Client: The target is a TIR domain-containing protein from the Parcubacteria group, possibly just one domain of it: MLENIPLFSISVKNNYMWYFATPHTNVEVKINELDHNKLDRNEQLAKLLEEAGLEIFLPYRDADQSLSGKDLLEKELEVIRRSEGIIVALSNTRGVYLEAGYAKALDKRMIGLIVEETRELSDWGKAFFEYIAKDPQDLINYLA

The starting minibinder is: MTAEEFLEELVRKGFEEYKKTGDMEEVVLMMYLEMKRFFKENGLPDEEFKEYFARAIEAMIEMLEEEEEEEQ

Computed backbone of the complex, before any changes:
Amino acid sequence: MLENIPLFSISVKNNYMWYFATPHTNVEVKINELDHNKLDRNEQLAKLLEEAGLEIFLPYRDADQSLSGKDLLEKELEVIRRSEGIIVALSNTRGVYLEAGYAKALDKRMIGLIVEETRELSDWGKAFFEYIAKDPQDLINYLA
Amino acid sequence: MTAEEFLEELVRKGFEEYKKTGDMEEVVLMMYLEMKRFFKENGLPDEEFKEYFARAIEAMIEMLEEEEEEEQ
Repeated sequence: MLENIPLFSISVKNNYMWYFATPHTNVEVKINELDHNKLDRNEQLAKLLEEAGLEIFLPYRDADQSLSGKDLLEKELEVIRRSEGIIVALSNTRGVYLEAGYAKALDKRMIGLIVEETRELSDWGKAFFEYIAKDPQDLINYLA
Repeated sequence: MTAEEFLEELVRKGFEEYKKTGDMEEVVLMMYLEMKRFFKENGLPDEEFKEYFARAIEAMIEMLEEEEEEEQ
């Protein structure tokens, strides 16, 4: 039960939309090898952040899944262009770092969220991020 | 060298480095720092940096997607 997690206060509500960059299944997983546990985890993380008052775009959940790879990616880049910033699921999966590079070029706010054990970022990679949150509560507290 | 020529060369370099190392974090960071240095050294405006770097990332994504389609 997650109901005891402190909620983002209504008095500090941001109407900002955040792009939640997570590993893409289209790039990393064969059709019959989709990692449903990671998809479920990412949906739970997005819901936690939304319960705290953030507006979250989660590509797997919110993008039109009838789009092809190129059109889906362009849609995701369009959403990043409209966003306040990007929350990057820190993992070893490629594609997430391309989205991070794109957001950085646009001077978007960039916040890392550790979602699994991953290699440590270089000092320069750490400088890409405004903050690196250890878990969703840490992220919620930072944005408060 | 023009910004357009640098962009094309940087994308090619980034793609080849990624193919060699598999380290997208380091590749994207390298591309960012090299283009920022190019713009600073050539007195190019920050507004143009944003546009050119975003285009470089889009071009790299397109190259990766094209390679994946050819492999399938």

Consultant: All structures and binding effects here are predictions, and none has been measured.

Client: What does D23L/K50R do in round one?

Consultant: Computed binding goes up sharply, making this the running best. The starting design has no reliable placement on the target. Now the binder's loop residue Leu23 rests against target Arg119, and Arg50, in helix 3, against target Ala105. Either mutation, or both, could be responsible.

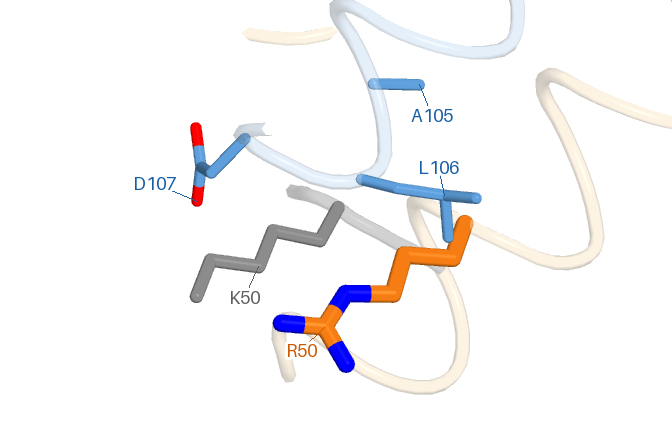
K50R beside target Ala105, Leu106 and Asp107, with the old side chain gray, the new one orange and the target blue. Dashes in these pictures mark polar contacts in a single prediction; some don't hold up in repeat predictions, and the text doesn't count them.

Client: What about V28W/L29I/I57F on top of that?

Consultant: The modelled interaction gets much weaker, with no dependable pose. In the running best, binder Val28 and Ile57 lie against target Leu98, and Leu29 against target Trp124 and Phe128. The new aromatic rings may crowd this hydrophobic patch.

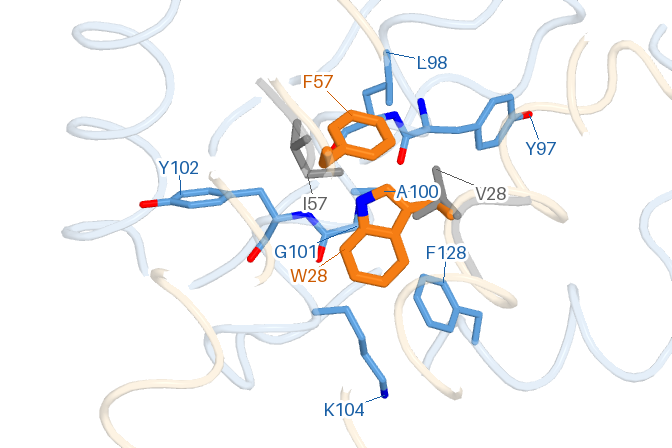
V28W/I57F overlaid on the earlier pose, near target Leu98, Gly101 and Tyr102.

Client: And E26R/A54Y?

Consultant: That pair is predicted to diminish binding greatly, leaving the placement uncertain. It removes binder Glu26's hydrogen bonds to target Ser122 and puts a large ring where little Ala54 meets target Tyr102. Either could be costly.

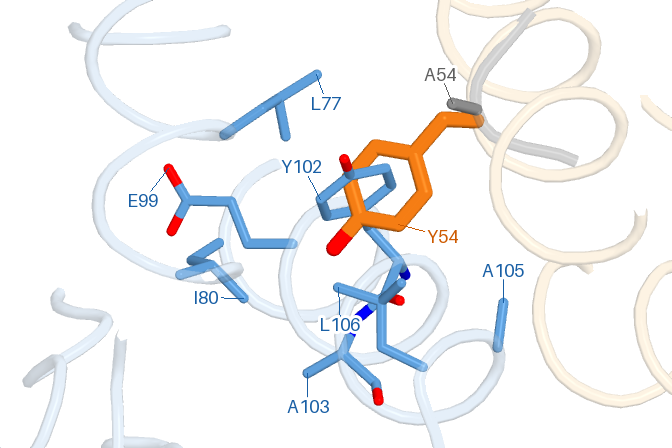
A54Y overlaid on the earlier pose, near target Tyr102, Ala105 and Leu106.

Client: How does E25L/E68F fare?

Consultant: Computed binding goes down. Binder Leu25 keeps the packing on target Tyr97 and Leu121 and adds Phe128, while Phe68 leans on target Arg94. But the glutamates' salt bridges, to target Arg119 and Arg94 respectively, are gone, and hydrophobic contact apparently doesn't compensate.

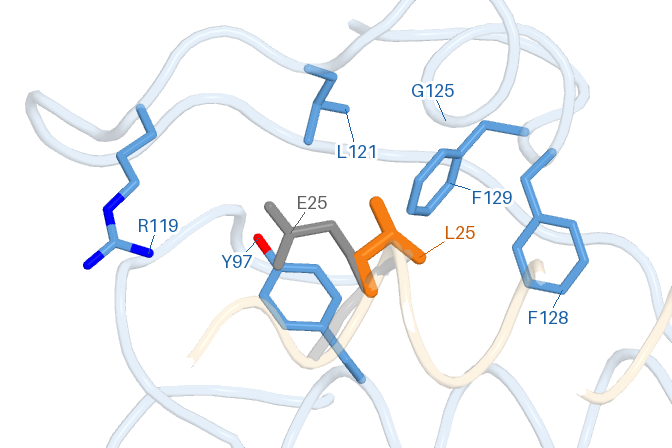
E25L among target Tyr97, Arg119, Leu121 and Phe128.

Client: Round five is Y32L/L64I.

Consultant: The modelled interaction becomes far weaker, and no clear pose emerges. The binder gives up the Tyr32 ring that lies against target Lys104 and Phe128, and reshapes Leu64, which meets target Arg94. Their effects can't be separated here.

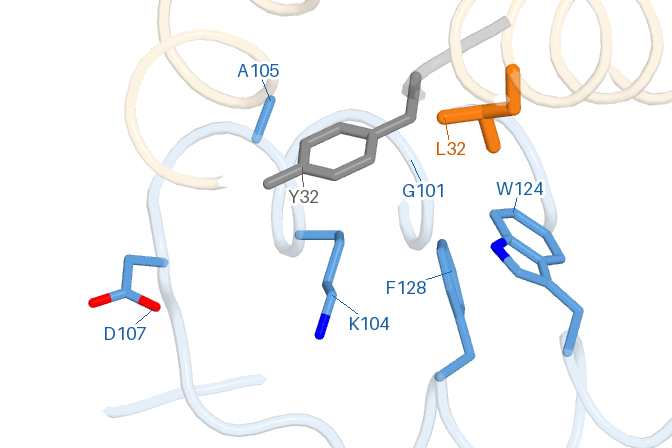
Y32L near target Lys104 and Phe128.

Client: What happens with L23M/E65K?

Consultant: It is predicted to boost binding and becomes the running best. Binder Met23 sits against target Arg119 just as leucine does. Lys65 grazes target Val29, where glutamate has no lasting contact, and binder Gln72 gains a hydrogen bond to target Asn32. These modest differences don't clearly explain the gain.

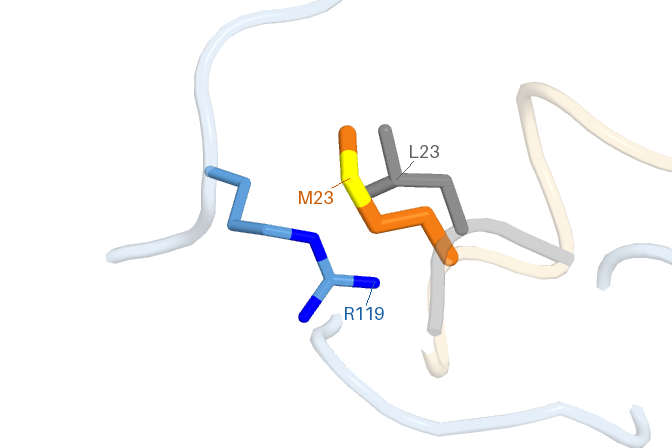
L23M beside target Arg119.

Client: And adding E26R/Y32E/L64I?

Consultant: Computed binding goes up a great deal, so all three join the running best. The binder shifts. Its Arg26 trades glutamate's hydrogen bond to target Ser122 for packing on Trp124, whose broad ring suits a long side chain. Binder Ile64 settles onto target Leu98, which leucine only brushes, while Glu32 loses tyrosine's packing and merely skims target Lys104.

Elsewhere, binder Tyr18 reaches target Leu98 and Glu25 reaches target Trp124 and Phe128, as Gly22 and Met23 leave target Arg119 and Met24 stops packing on target Arg94. Better seating on the hydrophobic surface may explain the gain. E26R and L64I both appear in earlier setbacks, so context matters.

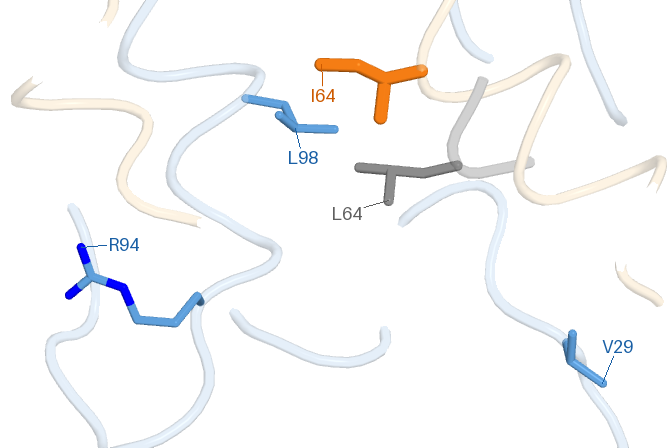
L64I near target Val29, Arg94 and Leu98.

Client: What does A54Y/I61D do?

Consultant: The modelled interaction gets drastically weaker and loses its defined pose. In the running best, binder Ala54 fits against target Leu106, and Ile61 against target Leu73 and Leu98. Tyrosine may be too bulky, and aspartate would put a charge among leucines.

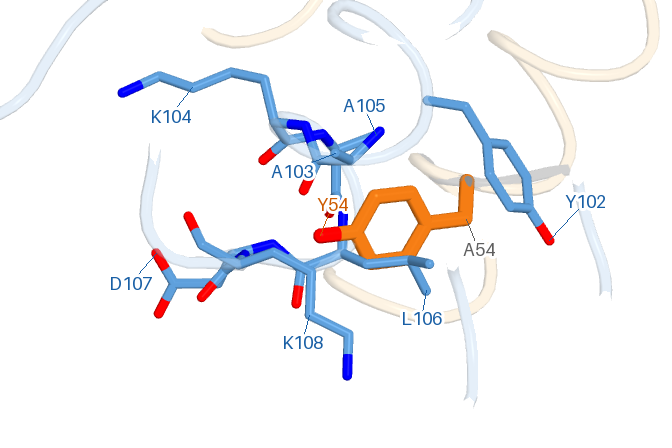
A54Y overlaid on the earlier pose, near target Tyr102, Ala105 and Leu106.

Client: How about R26Q/E58N/Q72E?

Consultant: Computed binding goes down steeply, with no trustworthy placement. Three binder contacts are disturbed together: Arg26 on target Trp124, Glu58 on target Leu77 and Tyr102, and Gln72 on target Val29. Glutamine may cover the tryptophan less well than arginine, but that isn't isolated.

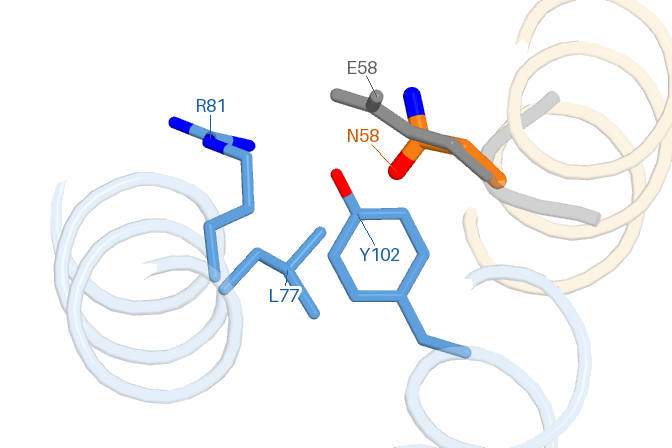
E58N near target Leu77, Arg81 and Tyr102.

Client: Round ten is R50A/A54Y.

Consultant: It is predicted to diminish binding severely, and the pose is unresolved. Binder Arg50 forms a salt bridge with target Asp107, hydrogen-bonds to the Ala105 backbone and packs along Leu106 and Asp107. Alanine can make neither polar bond. Every variant with Tyr54 has also lost its pose, which suggests little room there.

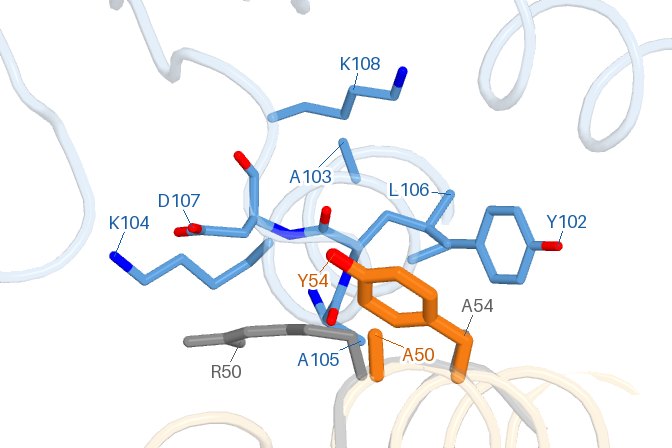
R50A/A54Y overlaid on the earlier pose, near target Ala105, Leu106 and Asp107.

Client: And M23D/I61D?

Consultant: Again the modelled interaction is much weaker, without a settled pose. Binder Met23 now only brushes target Arg94, Ser122 and Trp124, so the likelier cause is Asp61, charged and probably poorly hydrated between target Leu73 and Leu98.

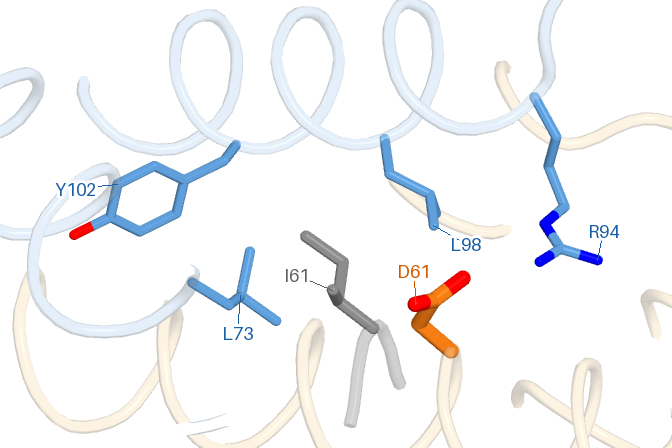
I61D near target Leu73 and Leu98.

Client: What comes of R50A/E51L?

Consultant: Computed binding goes down heavily, and the binder can't be placed reliably. Its Glu51 has no consistent target contact, so suspicion falls on losing Arg50's bonds to target Ala105 and Asp107, though an exposed leucine could contribute.

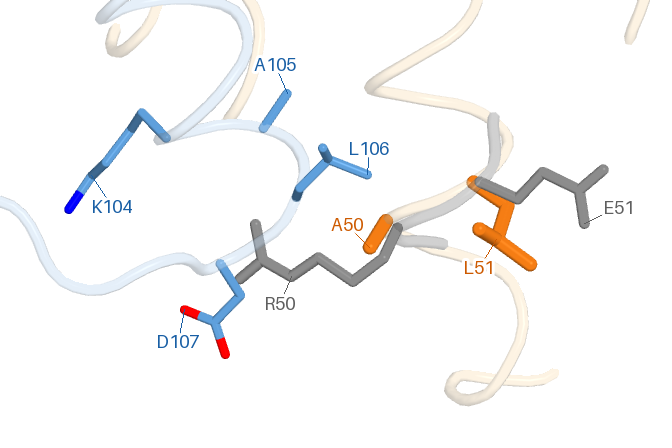
R50A/E51L overlaid on the earlier pose, near target Ala105, Leu106 and Asp107.

Client: What about D46Q/E58A?

Consultant: Computed binding is about level, and the running best stays. Binder position 46 makes no steady target contact either way. Ala58 still meets target Tyr102 but lets go of Leu77, so the glutamate seems dispensable.

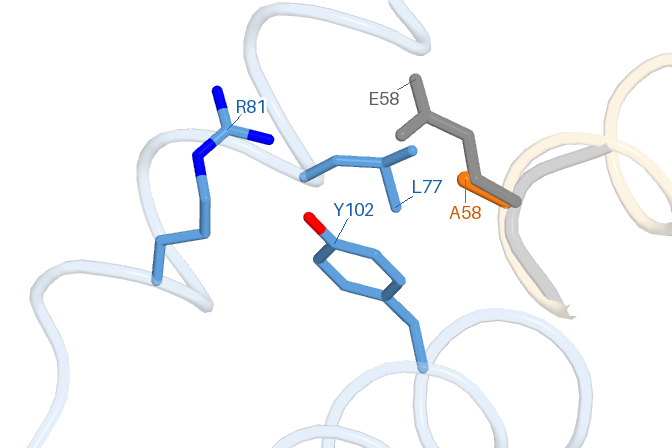
E58A near target Leu77, Arg81 and Tyr102.

Client: Next is E25Q/R26V/I61L.

Consultant: These mutations are predicted to diminish binding greatly, leaving no credible pose. Binder Glu25 forms a salt bridge with target Arg94 and packs on Tyr97, Trp124 and Phe128, and glutamine lacks its charge. Val26 offers less reach toward target Trp124, and Leu61 changes the shape facing target Leu73 and Leu98. Any could matter.

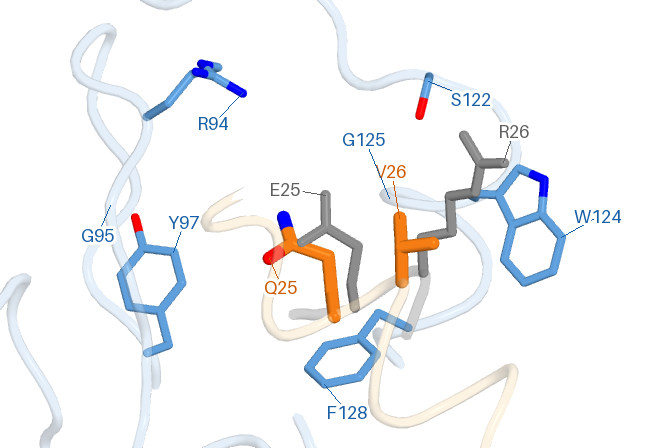
E25Q/R26V near target Arg94, Tyr97, Trp124 and Phe128.

Client: And D46Q/F53L?

Consultant: The modelled interaction is essentially unchanged, so neither is kept. Binder Gln46 again stays clear of the target, and Leu53 covers target Ala105 as phenylalanine does. That small methyl group apparently needs no aromatic partner.

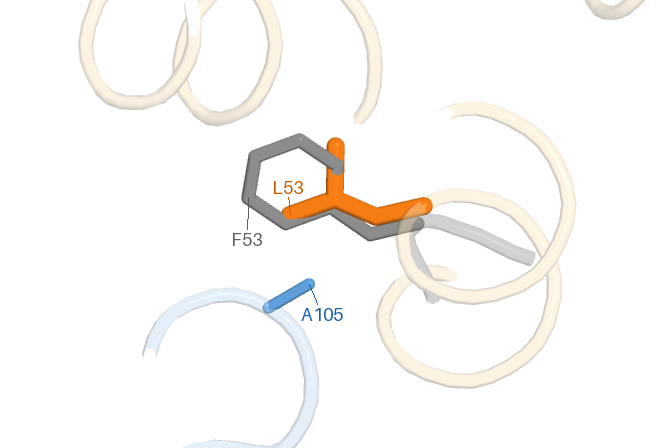
F53L beside target Ala105.

Client: How does E25M/R50Y do?

Consultant: Computed binding goes down. Binder Met25 packs on target Tyr97, Gly125, Phe128 and Phe129 but loses Trp124 and the Arg94 salt bridge. Tyr50 touches target Asp107 without arginine's charge pairing or backbone hydrogen bond. Binder Glu58 gains bonds to target Arg81 and Tyr102, and Ala54 reaches target Ala105, yet the losses seem to dominate.

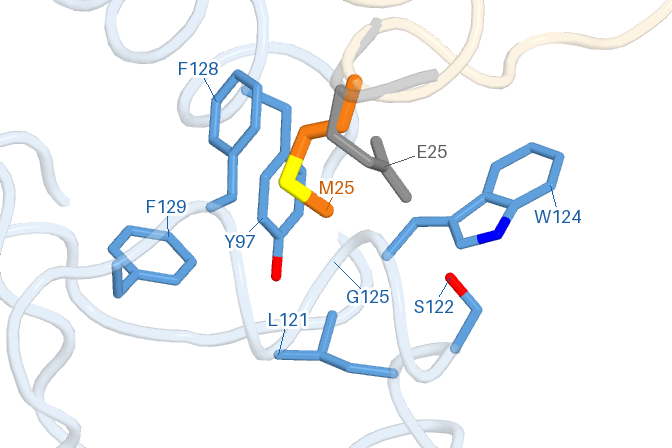
E25M among target Tyr97, Gly125, Phe128 and Phe129.

Client: What does R50A/K65E give?

Consultant: A weaker modelled interaction, in a shifted pose. Binder Ala50 meets target Tyr102 and Leu106, without the Asp107 salt bridge. Glu65 leaves lysine's spot on target Val27 and just grazes Ile31 and Arg94. Binder Tyr18 and Met24 move from target Leu98 to Arg94, and Val28 leaves target Lys104, while Glu25 gains a hydrogen bond to target Tyr97. So the binder can dock without Arg50, though seemingly less well.

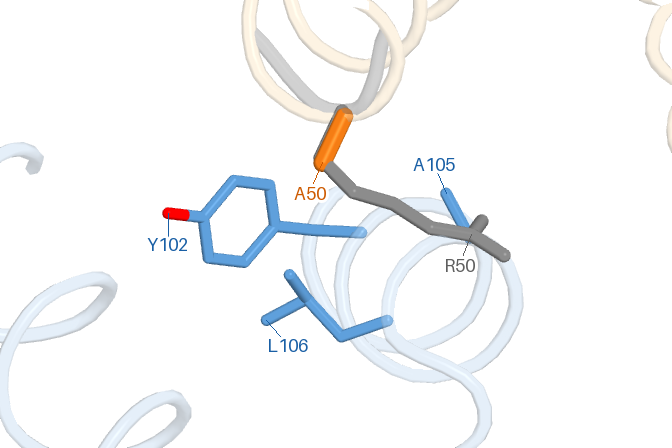
R50A with the old binder overlaid on the new pose, near target Tyr102, Ala105 and Leu106.

Client: And Y18F/E25D?

Consultant: It is predicted to diminish binding. Binder Phe18 keeps tyrosine's contact with target Leu98. Asp25 still packs on target Trp124 and Phe128, adding Val96 and a hydrogen bond to the Gly125 backbone, but loses Tyr97 and the Arg94 salt bridge. Its shorter reach is a plausible cause.

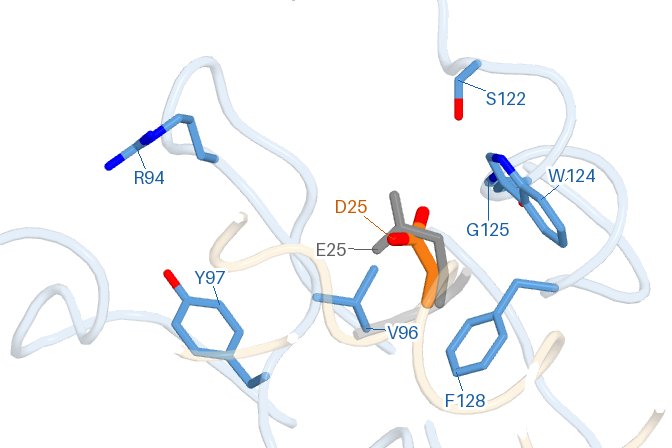
E25D near target Arg94, Tyr97, Trp124 and Gly125.

Client: Which design is best overall?

Consultant: The one from round seven, with a confidently modelled interface and far stronger predicted binding than the start. It carries D23M/E26R/Y32E/K50R/L64I/E65K: MTAEEFLEELVRKGFEEYKKTGMMERVVLMMELEMKRFFKENGLPDEEFREYFARAIEAMIEMIKEEEEEEQ

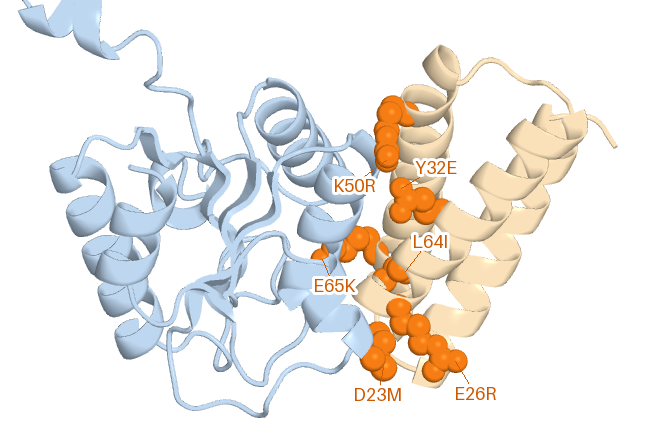
The final complex, with the target pale blue, the binder pale orange and side chains that differ from the start as orange spheres.

Client: What does this target want from a binder?

Consultant: The predictions favor close-fitting hydrophobic side chains on its helices. Binder Tyr18, Met24, Ile61 and Ile64 surround target Leu98, Val28 and Ile57 cover target Gly101, and Leu29, Met30 and the long Arg26 lie against target Trp124. They also favor two charge pairs: binder Glu25 with target Arg94, and binder Arg50 with target Asp107. Position 54 seems to need a small residue, while 46 accepts glutamine, 53 leucine and 58 alanine.

They argue against bulky rings at binder positions 28, 54 and 57, aspartate at 61, and shortening or neutralizing Glu25 or Arg50. Since every round combines mutations, these individual preferences remain inferences.